# Mutating a minibinder against BolA-like protein 2

The target is BolA-like protein 2: MSGYTKQYLEDKLRKELDAVHIDLEDISDGCGAKYNAIIVSPKFEGKALLERHRMVNTILAEELQVIHAFSQKTLTPKQWEEKKQA

The starting minibinder: QEIYSFEFKDLEEFYDLQENKELVDDKELKAFLEALDDEDYEVQLMYVNDGGNTRVIVKAYPIQQ

Modelled complex:
Amino acid sequence: MSGYTKQYLEDKLRKELDAVHIDLEDISDGCGAKYNAIIVSPKFEGKALLERHRMVNTILAEELQVIHAFSQKTLTPKQWEEKKQA
Amino acid sequence: QEIYSFEFKDLEEFYDLQENKELVDDKELKAFLEALDDEDYEVQLMYVNDGGNTRVIVKAYPIQQ
């Protein structure tokens, strides 16, 4: 059993954060599970960036014990729209 | 524009410093922690588990040039 598939991680993040966009990129190169995540959630509005990252890390606390590397960027829907227009 | 980057022992150390940044004596670290709250920076948090040795790397990228 693979335990923590890409789909599993996306589904959990989407549910817990009511995410409007998640881009979870598997960047593993045979050395273990490595992910880059872009997470866009209205729940990040009004929160400091560190608090946003803390929310994600708390949600994934168990998964991070077995993931080799996890990189995250946390955006509000407003920031996401600005990023797309850049 | 320079990328600011700091490495922490674990998430607990990072969160503790973030919650108590006004008590931080290191000027560079304090400025970094304050910048993470600033909308002018894109922040990437990397959790790395390297053979049981954890590290947390936080990078701040300025959005405006």
């Amino acid at each position: 059993m693979s335990g923590y598939t890409k789909q599993y991680l996306e589904d959990k993040l989407r549910k817990e954060l009511d995410a409007v966009h998640i881009d979870l990129e598997d960047i593993s190169d045979g050395c273990g599970a490595k992910y880059n995540a872009i997470i866009v959630s209205p729940k990040f509005e009004g929160k400091a960036l560190l608090e946003r990252h803390r929310m994600v890390n708390t949600i994934l606390a168990e998964e991070l014990q077995v993931i080799h590397a996890f990189s995250q960027k946390t955006l509000t829907p407003k920031q996401w729209e600005e990023k797309k227009q850049a | 524009q320079e990328i600011y980057s700091f490495e922490f022992k674990d998430l607990e150390e990072f969160y503790d410093l973030q919650e108590n940044k006004e008590l931080v004596d290191d000027k560079e670290l304090k400025a970094f922690l304050e910048a993470l709250d600033d909308e002018d920076y894109e922040v990437q948090l990397m959790y790395v588990n390297d053979g049981g040795n954890t590290r947390v790397i936080v990078k701040a990228y300025p959005i405006q040039q």

Every structure and outcome here reflects a computer prediction of the interface, not a lab measurement.

## Q18H and Q44E

The binder's Q18, in helix 1, rests on target L50, while Q44, in strand 2, hydrogen-bonds to target S71 and touches K73. Mutating both leaves the prediction essentially unchanged, and the baseline stays. The replacements keep much the same contacts, which probably explains the tie.

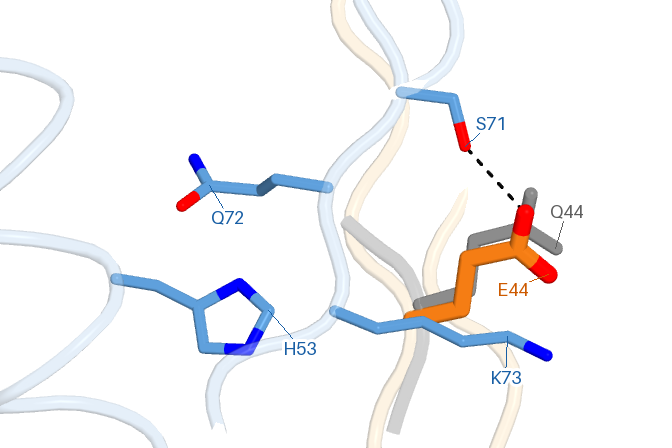
Q44E near target S71 and K73, with the old side chain gray, the new one orange and target residues blue. Only one of the repeated predictions is pictured each time, with dashes for its possible hydrogen bonds; a bond that most other predictions lack is treated as absent in the text.

## Y15E and Y47V

In helix 1, binder Y15 leans on target R54 and hydrogen-bonds to N57; in strand 2, Y47 covers target L64. Replacing both is predicted to boost binding, and this mutant becomes the baseline. E15 touches target L50 and forms a salt bridge with R54, while V47 keeps the backbone bond to target F70. Charge pairing plausibly helps, though either mutation could be responsible.

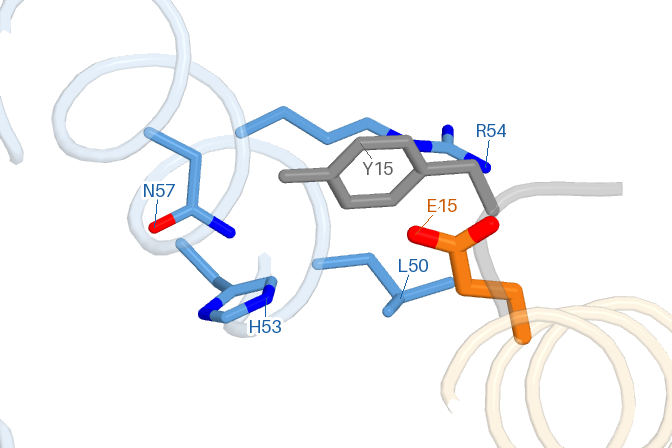
Y15E beside target L50, R54 and N57.

## L36F and N49S

Binder L36, in helix 2, touches target L49, and binder N49, in strand 2, pairs backbones with target H68. This mutant comes out behind in the prediction. F36 also reaches target L50 and H53, and S49 bonds to target L64's backbone, but contacts elsewhere disappear. The larger ring may shift how the binder sits.

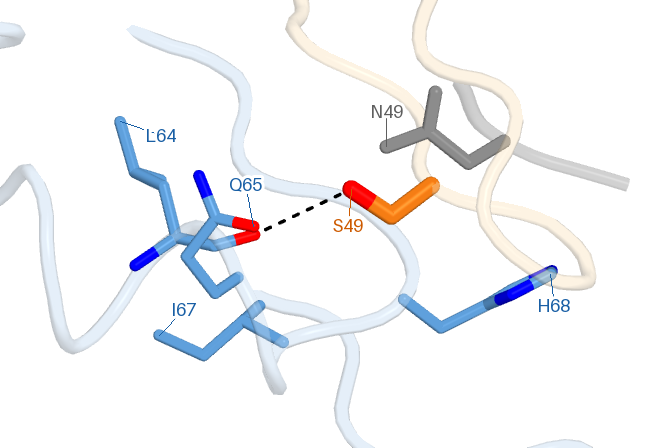
N49S near target L64, Q65 and H68.

## D37F and L45I

Binder D37, in helix 2, hydrogen-bonds to target L49's backbone, and L45, in strand 2, lies against target H53. With both mutated, the modelled interface deteriorates. I45 keeps leucine's contacts, but F37 finds no lasting partner. The lost hydrogen bond is a plausible cause, though isoleucine's different branching could matter too.

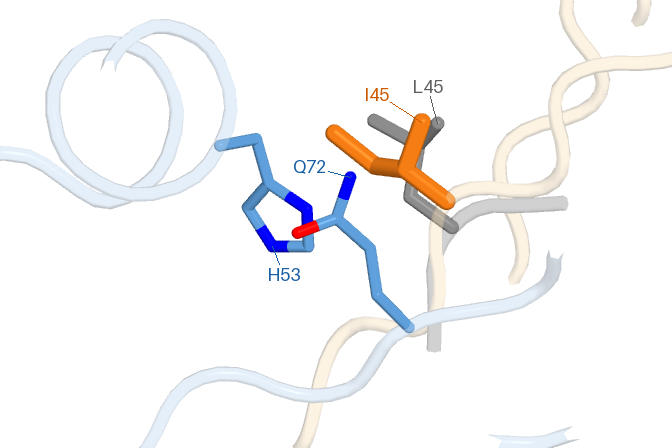
L45I beside target H53 and Q72.

## F14L and Q18H

The binder's F14 and Q18 both meet target L50 from helix 1. The modelled interface improves, and both mutations carry forward. L14 and H18 still touch that leucine, binder L36 joins them, and binder L11 reaches target R54, although binder E19 loses its salt bridge. Since Q18H appeared in an earlier tie, a better fit of the smaller L14 seems likely but remains unproven.

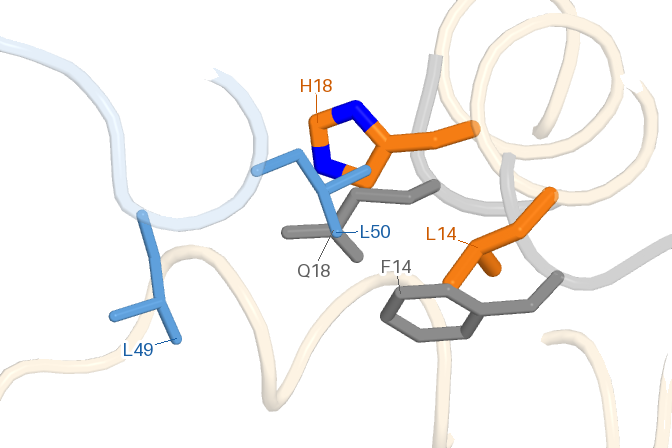
F14L and Q18H near target L49 and L50.

## E12D and Q44T

Binder E12, in helix 1, only grazes target R54, while Q44 hydrogen-bonds to target S71. The mutant comes out ahead in the prediction and becomes the baseline. D12 forms a salt bridge with target R54, whereas T44 retains only glancing contacts. The shorter acid may place its charge better, and threonine generally suits strands.

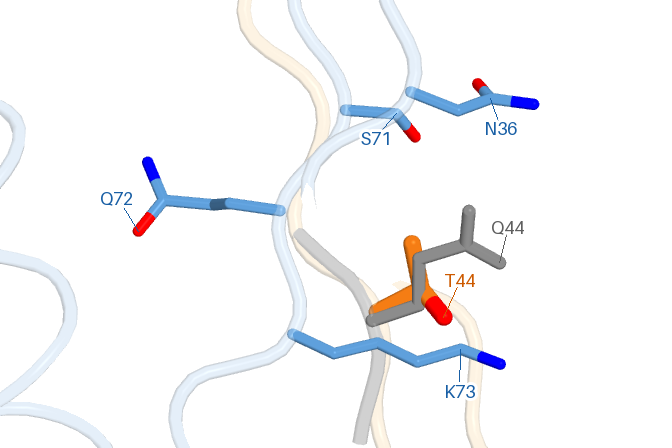
Q44T near target S71, Q72 and K73.

## E42Y and V47S

On strand 2, binder E42 forms salt bridges with target K73 and K83, and V47 now touches target L64. These mutations are predicted to diminish binding. Y42 still rests on K73 but cannot pair charges, and S47 adds a hydrogen bond to target N57. That bond apparently fails to offset the lost charge and hydrophobic surface.

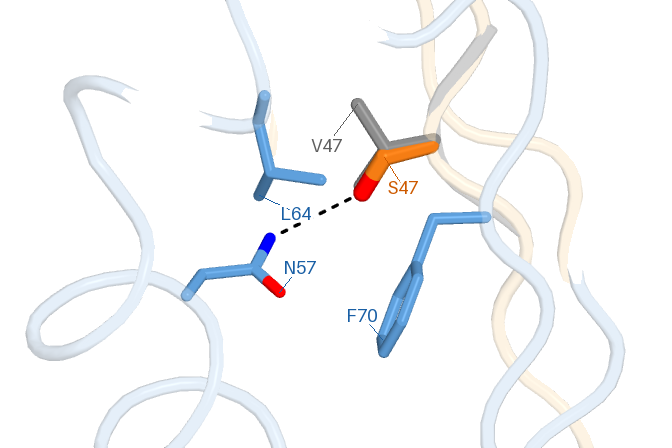
V47S among target N57, L64 and F70.

## L14W and T54A

Binder L14 sits against target L50, and binder T54, in strand 3, brushes target L64. The modelled interface deteriorates sharply. W14 still meets L50 and A54 has no stable contact, while binder L11 and D12 both let go of target R54. Tryptophan's bulk may be displacing helix 1.

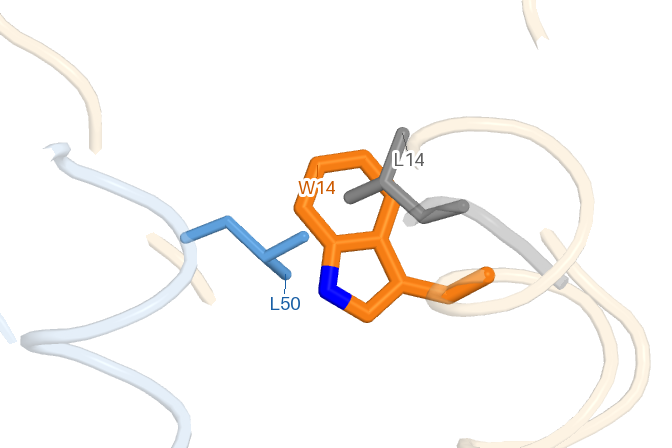
L14W beside target L50.

## T44E and M46E

On strand 2, binder T44 skims target S71 through K73, and M46 rests on S71. This mutant falls behind in the prediction. E44 hydrogen-bonds to S71 and E46 still touches it, so the contacts offer no clear explanation.

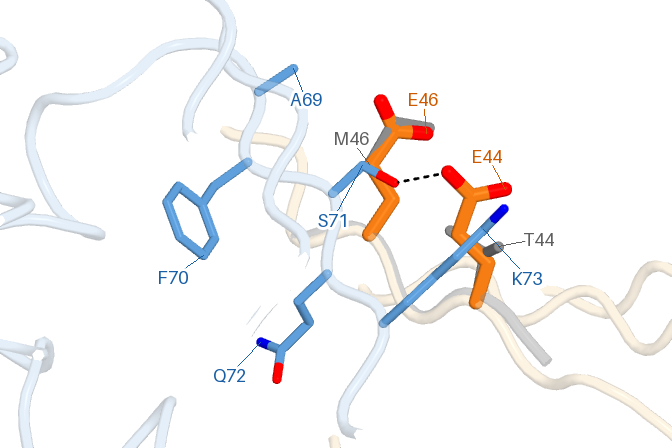
T44E and M46E along target A69 to K73.

## Q1G and L11M

The binder's terminal Q1 has no regular partner, while its L11 touches target R54. Predicted binding holds about level, so neither mutation is kept. G1 stays uninvolved and M11 adds contact with target H53, suggesting that position 11 tolerates another sizeable hydrophobic residue.

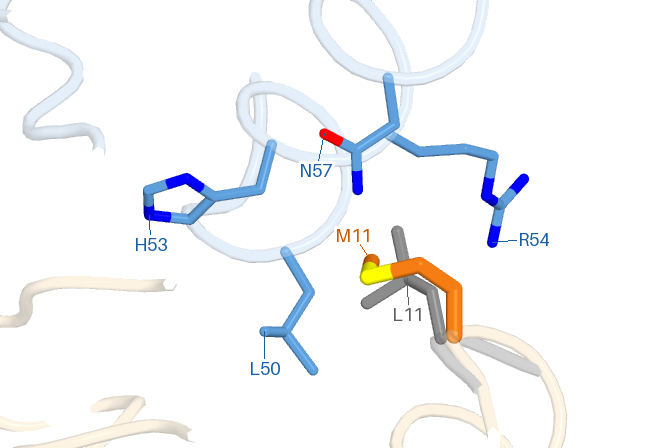
L11M near target H53 and R54.

## L11G and N49S

Binder L11 leans on target R54, and binder N49 nestles against target Q65 and H68, hydrogen-bonding to both. The pair of mutations is predicted to diminish binding greatly. G11 loses contact, and S49 keeps the hydrogen bonds without the packing. Both probably leave gaps, and glycine may also loosen the helix.

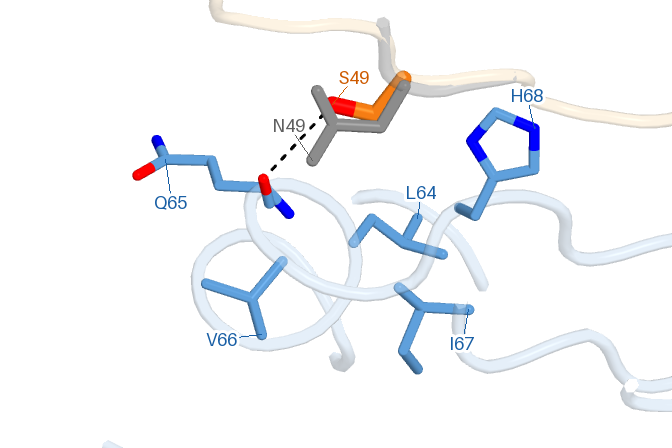
N49S along target L64 to H68.

## V43E and L45S

On strand 2, binder V43 touches target L49, and L45 lies across target H53 and Q72. The mutant lands far behind in the prediction. E43 still meets L49, and S45 hydrogen-bonds to H53 and Q72. A charge beside leucine and the loss of hydrophobic bulk likely cost more than those bonds return.

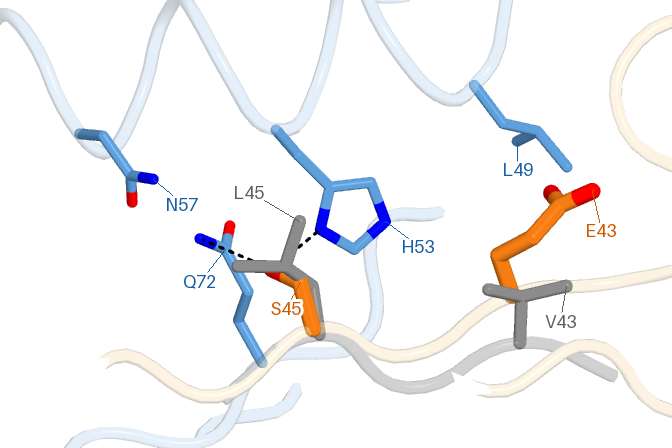
L45S and V43E near target L49, H53 and Q72.

## D12Y and E42F

Binder D12 pairs with target R54, and E42 with target K73 and K83. With aromatic rings in their place, the modelled interface deteriorates severely. Y12 rests on R54 and hydrogen-bonds to it, while F42 hardly reaches K73. Losing salt bridges at both positions is the likely reason.

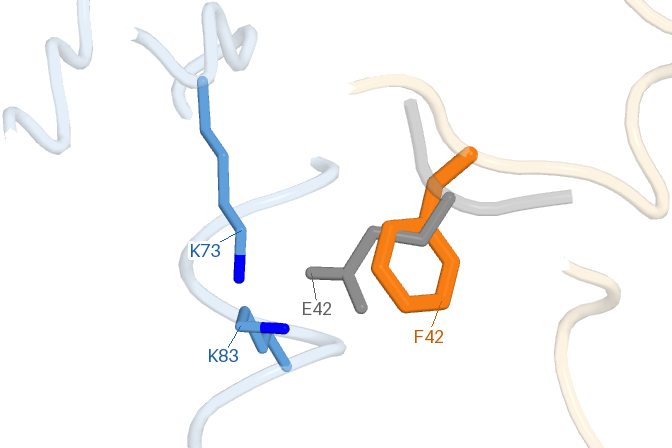
E42F near target K73 and K83.

## H18Y and V47K

Binder H18 contacts target L50, and V47 contacts target L64. Mutating them is predicted to diminish binding. Y18 and K47 keep the same partners, so contacts alone don't explain it, though lysine's charge may sit poorly beside a leucine.

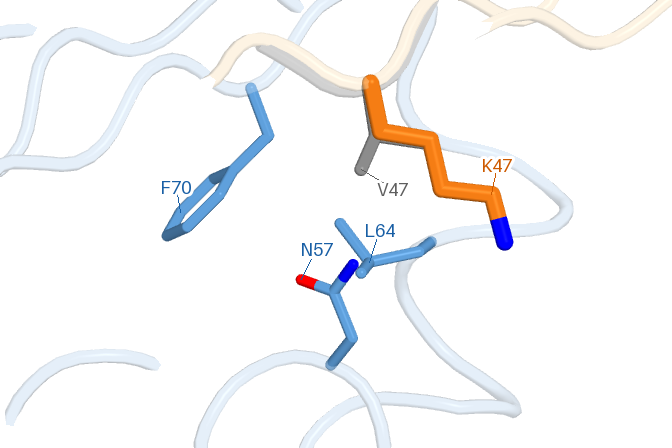
V47K among target N57, L64 and F70.

## L45Q and M46E

Binder L45 presses on target H53 and Q72, and its neighbor M46 on target S71. The mutant comes out behind in the prediction. Q45 gains a hydrogen bond to target N57 but stops packing against Q72, while E46 stays on S71. This stretch seems to prefer hydrophobic side chains.

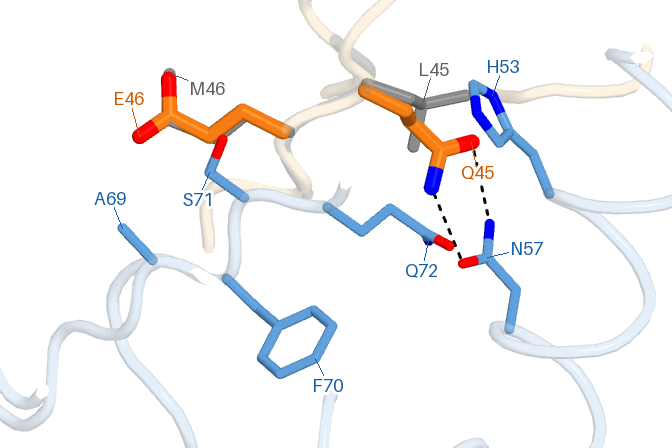
L45Q and M46E near target H53, N57, S71 and Q72.

## A35H and L45Q

Binder A35, in helix 2, makes no consistent contact, whereas L45 meets target H53 and Q72. Here the modelled interface deteriorates markedly. H35 finds no partner, and Q45 keeps leucine's contacts while bonding to target N57. Burying a polar amide may be costly, or H35 may disturb the binder itself; the contacts don't settle it.

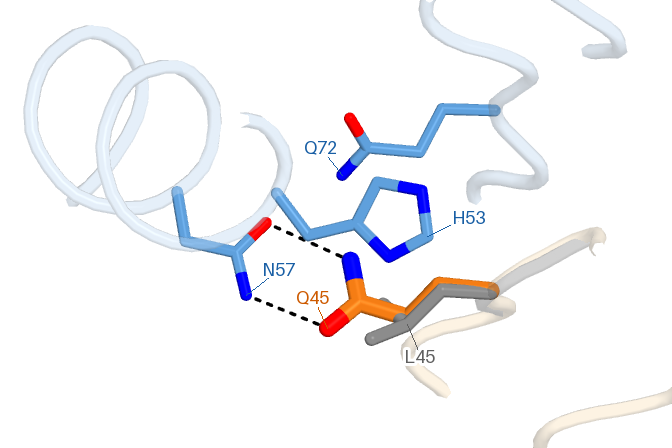
L45Q among target H53, N57 and Q72.

## L14Y and M46L

Binder L14 rests on target L50, and M46 on target S71. These changes are predicted to diminish binding. L46 keeps its partner, but Y14 moves over to hydrogen-bond with target H53, and binder L11 and D12 lose target R54. As with tryptophan, a large ring may reposition helix 1.

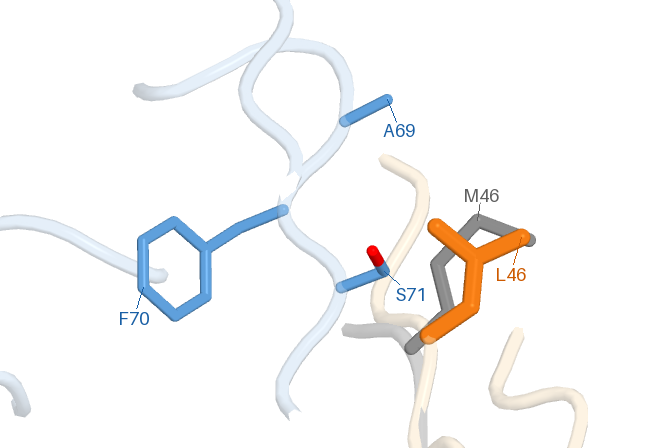
M46L near target A69, F70 and S71.

## D12E and V47Y

Both mutations restore starting residues, replacing the binder's D12, which pairs with target R54, and V47, which touches target L64. The mutant finishes far behind in the prediction. E12 loses the salt bridge, while Y47 adds packing and a hydrogen bond with target N57. The longer acid probably misplaces its charge, and tyrosine may crowd its site.

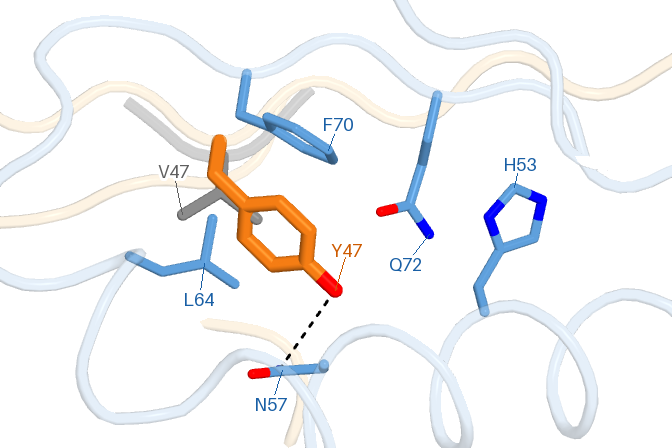
V47Y among target N57, L64 and F70.

## What this target wants from a binder

The best design carries E12D, F14L, Y15E, Q18H, Q44T and Y47V. It comes out far ahead of the start in the prediction, with a confidently modelled interface.

Its sequence: QEIYSFEFKDLDELEDLHENKELVDDKELKAFLEALDDEDYEVTLMVVNDGGNTRVIVKAYPIQQ

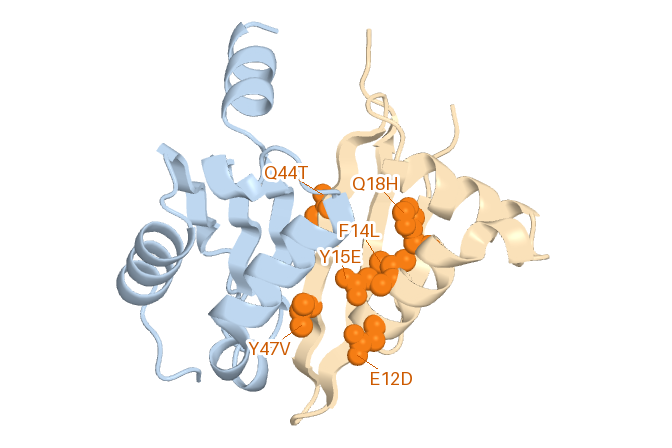
The final complex, with the target pale blue, the binder pale orange and side chains that differ from the start as orange spheres.

Because mutations came in pairs, preferences at single positions are inferences. The predictions favor a binder strand whose positions 45, 47 and 49 pair backbones with target Q72, F70 and H68. Its side chains do best mostly hydrophobic, with valine at 43, leucine at 45, methionine at 46 and a compact valine at 47, accompanied by threonine at 44 and asparagine at 49.

Around target L50, they favor moderately sized binder residues: leucines at 14 and 36 and histidine at 18. Target R54 is best met by aspartate at 12, glutamate at 15 and leucine or methionine at 11, while target K73 and K83 call for glutamate at 42. Binder D37 also appears worth keeping.

The predictions disfavor large rings at binder positions 14, 36 and 47, polar or charged replacements in the strand's hydrophobic positions, glycine at 11, and removing the acids at 12 and 42. An added hydrogen bond repeatedly fails to rescue a mutant that gives up hydrophobic fit or a salt bridge.